The surface this nanobody covered on its target, a putative Se/S carrier protein-like domain-containing protein from Treponema, comprised a helical stretch, a short strand and the loops on either side of that strand. In the starting design, CDR2 lay along the strand and loops, while CDR3 reached the helical region.

Target sequence: MNNEYLITFHTHFQALTCMRILEKNGLVKNGSVVIKLIPVPREVSSSCGTAVRLNLKKDIVFDKNYFNEIERDEFFKLGEDGKYIPV

Starting nanobody: QVQLVESGGGLVQAGDSLTLSCAASGRTSSINNMGWFRQHPGKEREFVASINLIVGLLYYADSVKGRFTISRDDVKNMVYLQMNSLKPEDTAVYYCAARLSNDPLDRPENVDYWGQGTQVTVSS

This is the structural model for those sequences.
Amino acid sequence: MNNEYLITFHTHFQALTCMRILEKNGLVKNGSVVIKLIPVPREVSSSCGTAVRLNLKKDIVFDKNYFNEIERDEFFKLGEDGKYIPV
Amino acid sequence: QVQLVESGGGLVQAGDSLTLSCAASGRTSSINNMGWFRQHPGKEREFVASINLIVGLLYYADSVKGRFTISRDDVKNMVYLQMNSLKPEDTAVYYCAARLSNDPLDRPENVDYWGQGTQVTVSS
């Protein structure tokens, strides 16, 4: 079962910066973590914006408490019901 | 410029739990990855677990997944390895490791700084 996370941002530039940093990570480069720039889903925010979606293989864990050097807004995890839940 | 000191190793019984600690000092703000490797007698060091402190990605070797948990206390500059459901095959010298780049800490040749090692022995 893939673990899926969503990161939202205050600006599009923050989202692009996040993408560039993640793209250099070896787990992203080898396909263990798949990242995509997507529009913020309506269920997450009423405002327009850009988010980064992460899909992780089962042996990879994401912990927002260690996501320290990248400017962002909020973190969400895709729940069992298919809805994003704030984390 | 970075010093790593492990502690918490010892002799335990199969099924027991043990927590290893790694204290980092020096220019620790330059560290992007920390993790644990282990060396079985007569073997090369093998990857156990790592944490990327920039993007919050944690990665585990298949042999320890579900049993071991890596964590960090940013205030104390400590990294921990919680080892549960220990097996005799987990017997090894455990090494704390650090990497300065944002690339994963997943192979011994990618390590910038090693600790001295702490022995973990699991008896049946």
């Amino acid at each position: 079962m893939n673990n899926e996370y969503l990161i939202t941002f205050h600006t599009h530039f923050q989202a692009l910066t996040c993408m560039r940093i993640l793209e250099k990570n070896g787990l992203v480069k080898n396909g263990s973590v798949v990242i995509k720039l997507i529009p913020v889903p309506r269920e997450v925010s009423s405002s327009c914006g850009t988010a980064v979606r992460l899909n992780l293989k089962k042996d990879i864990v994401f912990d927002k408490n260690y996501f320290n050097e990248i400017e962002r807004d909020e973190f969400f995890k895709l729940g069992e019901d298919g809805k994003y839940i704030p984390v | 410029q970075v010093q790593l000191v492990e502690s918490g190793g010892g002799l335990v019984q199969a099924g027991d739990s043990l927590t290893l600690s790694c204290a980092a000092s020096g220019r620790t703000s330059s560290i992007n990855n920390m993790g644990w490797f282990r060396q079985h007698p007569g073997k090369e060091r093998e990857f156990v677990a790592s944490i990327n402190l920039i993007v919050g990605l944690l990665y585990y070797a298949d042999s320890v997944k579900g049993r071991f948990t890596i964590s960090r206390d940013d205030v104390k500059n400590m990294v921990y390895l919680q080892m549960n459901s220990l097996k005799p095959e987990d017997t090894a010298v455990y090494y704390c490791a650090a990497r300065l780049s944002n690339d994963p800490l997943d192979r011994p040749e990618n390590v910038d700084y090693w600790g001295q090692g702490t022995q973990v022995t699991v008896s049946s």

Residues are numbered sequentially along each chain, without an antibody numbering scheme. All structures and mutation effects here were computed, and none was measured. Each candidate was compared with the template, the best design up to that point.

## Candidate 1: G56->I

The predicted outcome of G56->I was a large loss of binding. In CDR2, G56 had made backbone hydrogen bonds with the target's D63 and Y66, and with isoleucine no reliable pose emerged. A branched side chain probably could not fit where the two backbones ran so close.

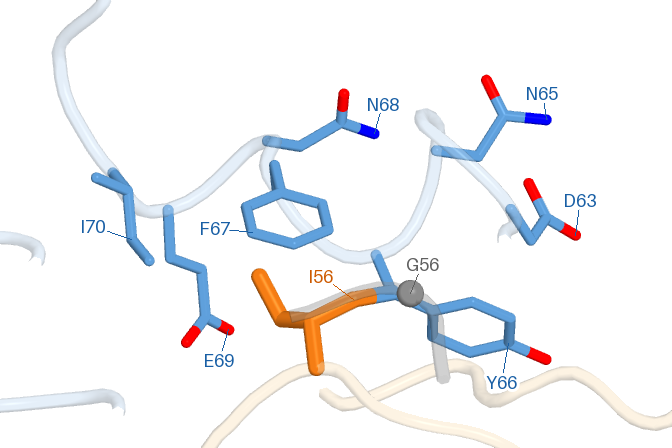
G56->I near target D63, Y66 and F67, with the old side chain in gray, the new one in orange and target residues in blue. Each close-up shows one of several predicted models, with close polar atoms joined by dashes; the text goes by what most predictions agree on, which may be fewer bonds.

## Candidate 2: P104->V

Carrying P104->V, the nanobody was predicted to be a much stronger binder. This CDR3 proline had rested against the target's G26, whereas valine reached both G26 and L27, plausibly making better use of a nonpolar patch. Farther away, the binder's Y60 gained a backbone hydrogen bond with target D59. This became the template.

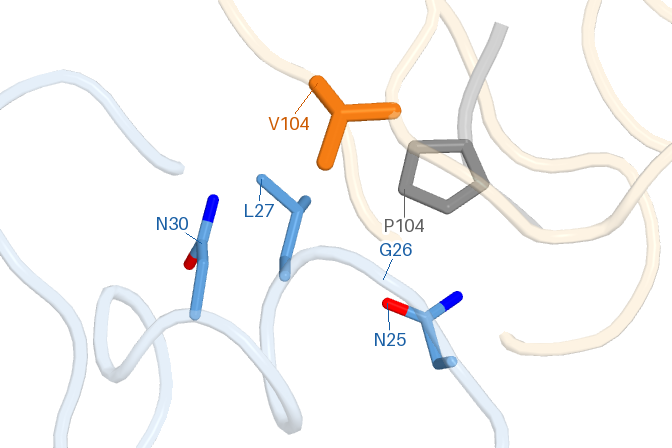
P104->V beside target G26 and L27.

## Candidate 3: Y59->K

With Y59->K in CDR2, the nanobody was expected to bind better. Tyrosine had lain against the target's D59 and I60. Lysine kept the I60 contact, and an unfavorable approach between binder D62 and target D59 disappeared. A positive side chain likely suited this acidic spot, and the mutation was carried forward.

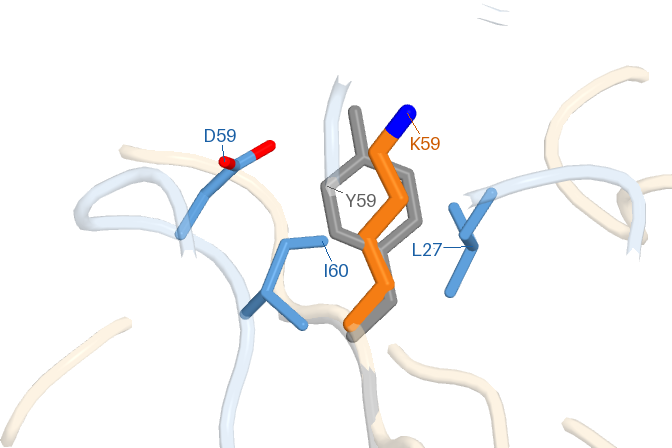
Y59->K with target D59 and I60.

## Candidate 4: I51->A/L57->G

With I51->A/L57->G, the modelled attachment was far less firm. In CDR2, I51 had touched the target's Y66, and L57 had nestled among L27, V33 and F62. Trimming both removed much hydrophobic surface and left no convincing pose, though the two effects could not be separated.

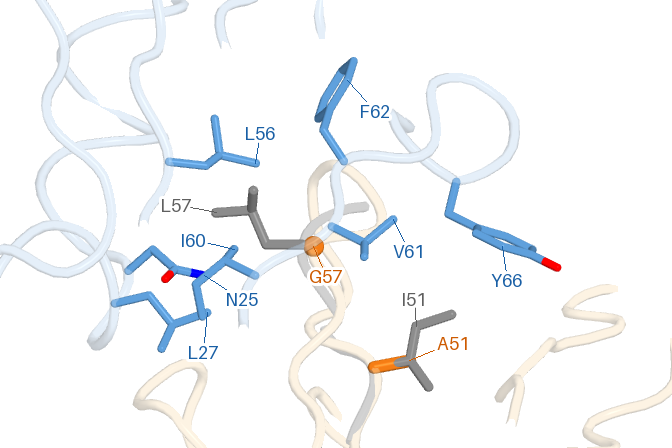
I51->A/L57->G laid onto the template's pose, near target L27, F62 and Y66.

## Candidate 5: L57->I

The L57->I variant was predicted to bind much less strongly than the template. Isoleucine still met the target's L27 and V33 but missed F62. Elsewhere, binder D103 lost its salt bridge to target K29, while binder K59 gained one to target D59. Isoleucine is as greasy as leucine but branches closer to the backbone, so shape seemed to matter here.

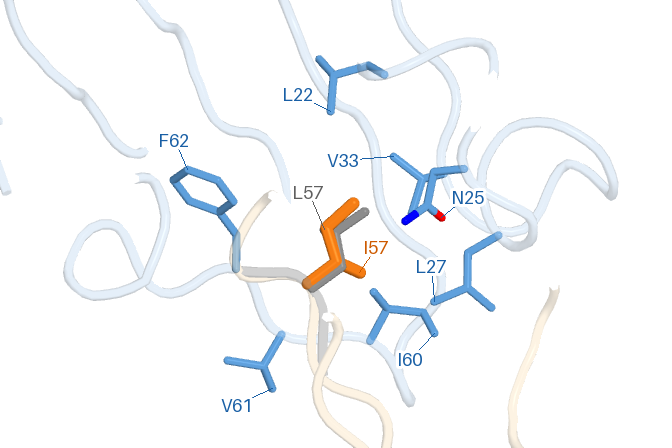
L57->I among target L27, V33 and F62.

## Candidate 6: G56->A

The computed result of G56->A was a loss of binding. Alanine kept the backbone hydrogen bond to target D63 but gave up the one to Y66, pressing against Y66 and F67 instead. Next door, binder V55 shifted from target F67 to N25. Even a methyl group appeared to crowd the site.

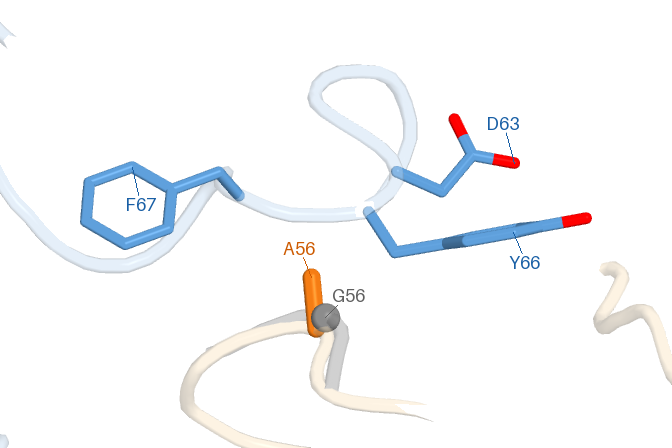
G56->A next to target D63, Y66 and F67.

## Candidate 7: I51->W

Carrying I51->W, the nanobody was predicted to be a far weaker binder. Isoleucine had leaned on the target's Y66, but tryptophan found no consistent partner on the target. Its bulky ring may have disturbed the way CDR2 sat.

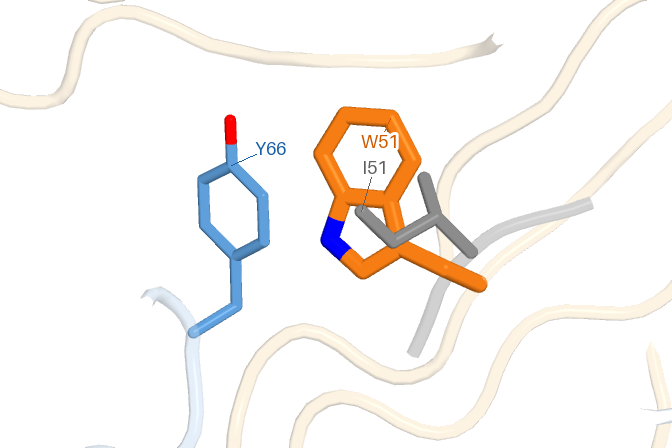
I51->W near target Y66.

## Candidate 8: D103->G

With D103->G, the nanobody was expected to bind about equally well. The CDR3 aspartate had formed a salt bridge with target K29, while glycine only grazed G26. The bridge apparently added little, as is common for charge pairs exposed to water. The template kept D103.

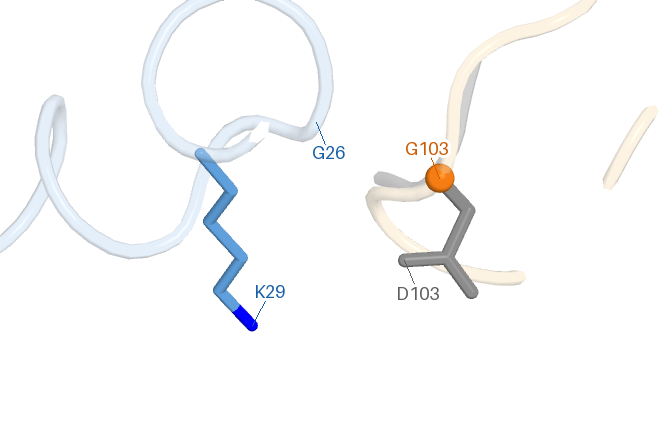
D103->G with target G26 and K29.

## Candidate 9: N102->Y/V104->P

With N102->Y/V104->P in CDR3, predicted attachment was much less firm. Tyrosine preserved the backbone hydrogen bond from position 102 to target G26 and added contact with K24. Proline, like the valine it replaced, touched G26 and L27. These contacts did not explain the drop, although restoring proline undid an earlier large gain.

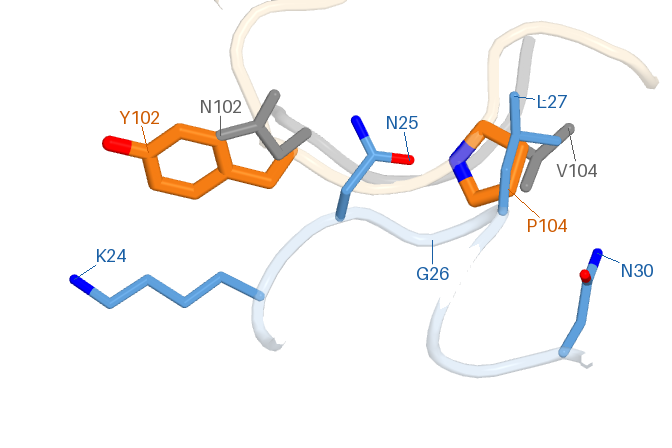
N102->Y/V104->P beside target K24, G26 and L27.

## Candidate 10: L53->G/I54->R

The L53->G/I54->R variant bound more strongly than the template in the prediction. L53 had only brushed the target's Y66 and N68, and glycine barely reached N25. Arginine kept the backbone hydrogen bond from position 54 to target N68 and lay against E69, a favorable neighbor for a positive charge.

The rest of CDR2 resettled. Binder N52 gained a hydrogen bond to the target's N25 backbone and contact with L27, and binder V55 gained a backbone hydrogen bond with Y66. Meanwhile, the binder's I51, L57 and L58 lost side-chain contact with target Y66, F62 and V61, respectively. Both mutations entered the template, though this candidate could not show which was responsible.

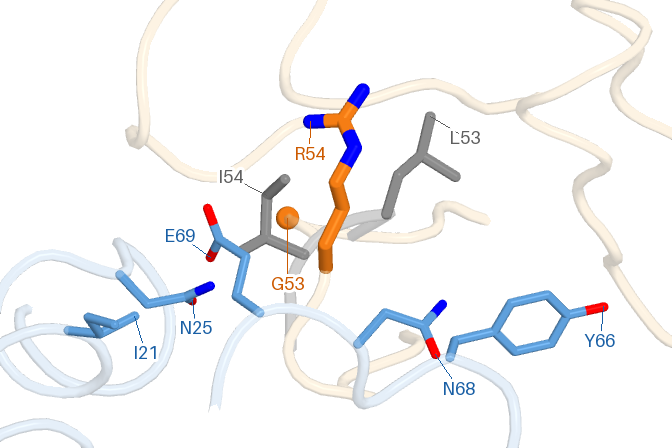
L53->G/I54->R near target N25, N68 and E69.

## Candidate 11: L57->Q

For L57->Q, the predicted outcome was a large loss of binding. Leucine had sat against the target's L27 and V33, and glutamine yielded no dependable pose. Its polar amide was probably a poor match for those hydrocarbon side chains.

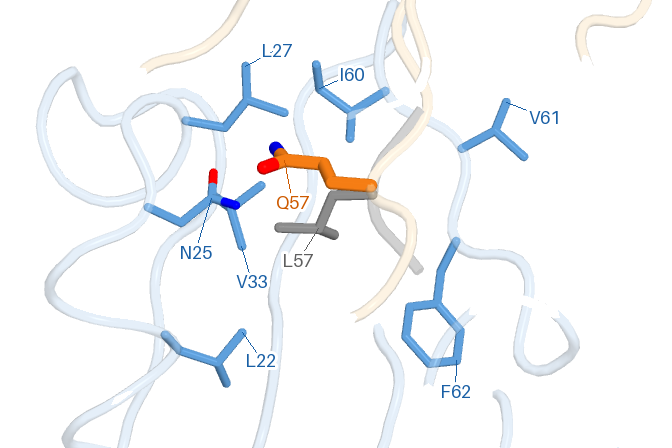
L57->Q laid onto the template's pose, among target L27, V33 and F62.

## Candidate 12: G56->P

Carrying G56->P, the nanobody was modelled as a much weaker binder. Proline touched target Y66 but lost glycine's backbone hydrogen bonds to D63 and Y66. Binder R54 also traded its backbone bond with target N68 for a salt bridge with E69. Proline has no backbone NH and restricts the chain's angles, both likely handicaps in this tight spot.

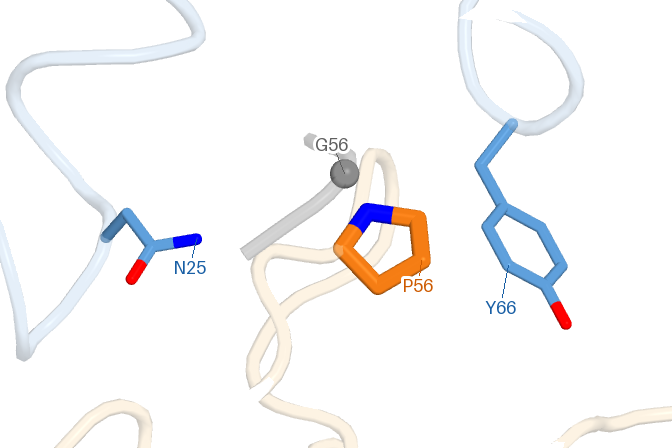
G56->P near target N25 and Y66, with the template laid onto the new pose.

## Candidate 13: G56->A/L57->Q

With G56->A/L57->Q, the nanobody was expected to bind far worse. Glycine had hydrogen-bonded to the backbone of target D63 and Y66, and leucine had covered L27 and V33. No credible pose remained, consistent with each mutation having already lowered predicted binding alone.

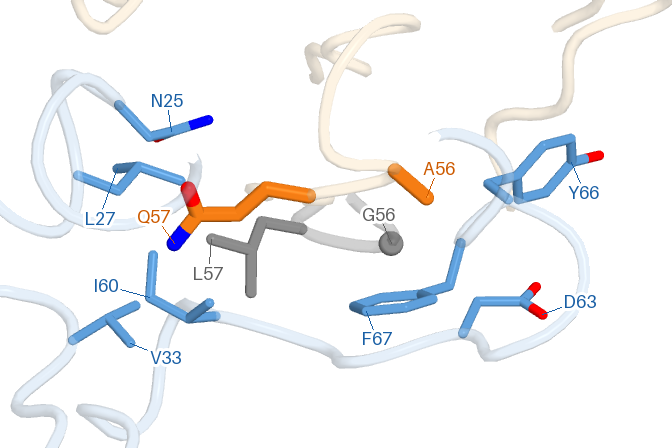
G56->A/L57->Q laid onto the template's pose, near target L27, V33, D63 and Y66.

## Candidate 14: R54->L/L57->S

With R54->L/L57->S, computed attachment was far less firm, and the binder could not be placed reliably. The mutations took away the positive charge beside target E69 and put a small polar group where leucine had met L27 and V33. Serine was a likely culprit given the other results at position 57, but it was not tested alone.

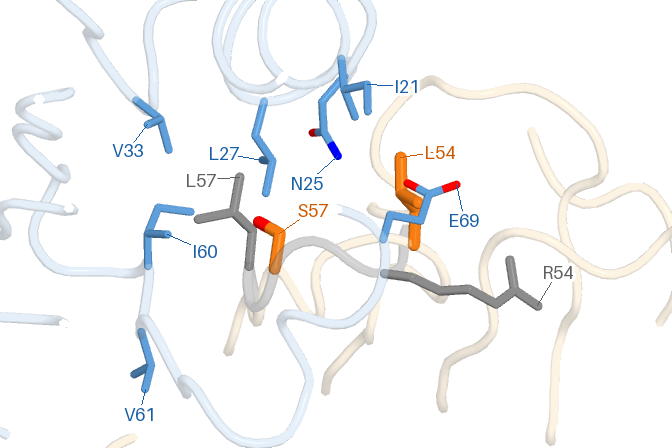
R54->L/L57->S laid onto the template's pose, near target L27, V33 and E69.

## Candidate 15: V55->Y/V104->Y

The V55->Y/V104->Y variant was predicted to bind less strongly than the template. Y55 retained valine's contacts with target L22, F67 and Y66 and extended to I21 and I70. Y104 stayed on target G26 and L27 and added a hydrogen bond to N30. The wider reach left the decline unexplained, though one or both rings may have been too bulky.

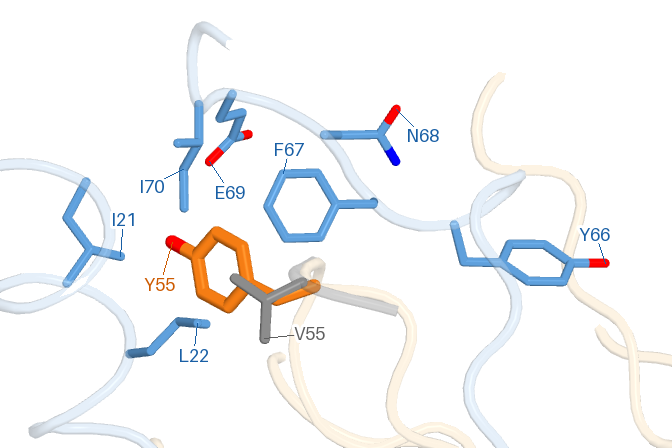
V55->Y among target I21, L22, F67 and I70.

## Candidate 16: R54->I/N102->Y

The modelled effect of R54->I/N102->Y on binding was a large loss. Isoleucine dropped the backbone hydrogen bond to target N68 and only skimmed Y66 and E69, while Y102 kept the backbone bond to G26. CDR2 loosened more widely, with V55 losing its hydrogen bond to target Y66, L57 leaving L27 and L58 leaving D63. Framework R72 gained contact with target Y66.

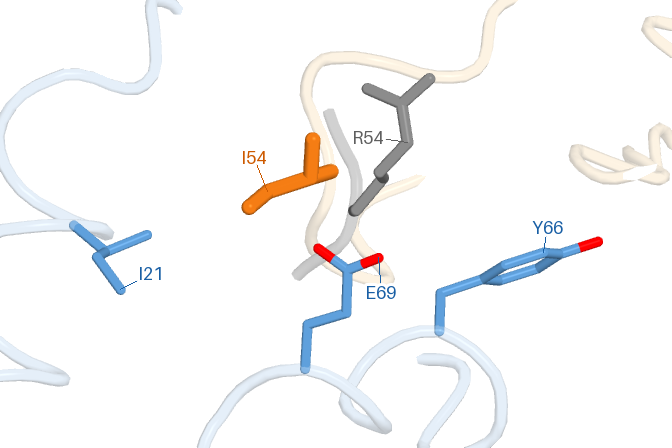
R54->I near target I21, Y66 and E69.

## Candidate 17: R54->I

Carrying R54->I alone, the nanobody was predicted to be a weaker binder. Isoleucine still touched target E69 but lacked the backbone hydrogen bond to N68, and binder R72 again settled against target Y66. This isolated a benefit of arginine in the template, plausibly from its charge and reach. The milder drop than in candidate 16 suggested that N102->Y had done additional harm there.

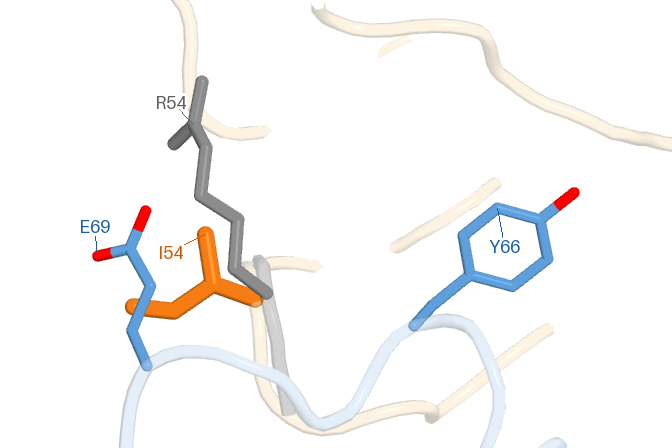
R54->I beside target Y66 and E69.

## What this target wants

The best design was candidate 10, which carried L53->G/I54->R/Y59->K/P104->V. It had a confidently modelled interface and was predicted to bind far better than the starting nanobody.

Final nanobody: QVQLVESGGGLVQAGDSLTLSCAASGRTSSINNMGWFRQHPGKEREFVASINGRVGLLKYADSVKGRFTISRDDVKNMVYLQMNSLKPEDTAVYYCAARLSNDVLDRPENVDYWGQGTQVTVSS

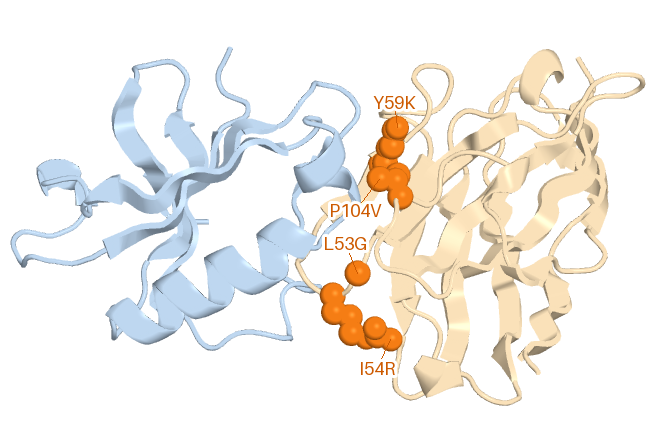
The final complex, with the target in pale blue, the binder in pale orange and side chains that differ from the start as orange spheres.

The predictions favored a binder whose CDR2 and adjoining framework ran close along the target, with positions 54, 55, 56, 58 and 60 making backbone hydrogen bonds from target D59 to N68. That arrangement called for glycine at 56 and, beside it, leucine at 57 against target L27 and V33. On either side, positive residues were preferred near the target's acidic ones: arginine at 54 by E69, and lysine at 59, which formed a salt bridge with D59 in the final model.

Compact hydrophobic side chains served at binder 55, against target L22 and F67, and at 104, where valine on G26 and L27 gave the largest predicted gain. The D103 salt bridge appeared dispensable, and G53 was never assessed separately.

The predictions argued against adding a side chain at 56, against a smaller, polar or differently branched residue at 57, and against tryptophan at 51 or proline at 104. Tyrosines at 55, 102 and 104 also looked unpromising, though they were tried only in combinations.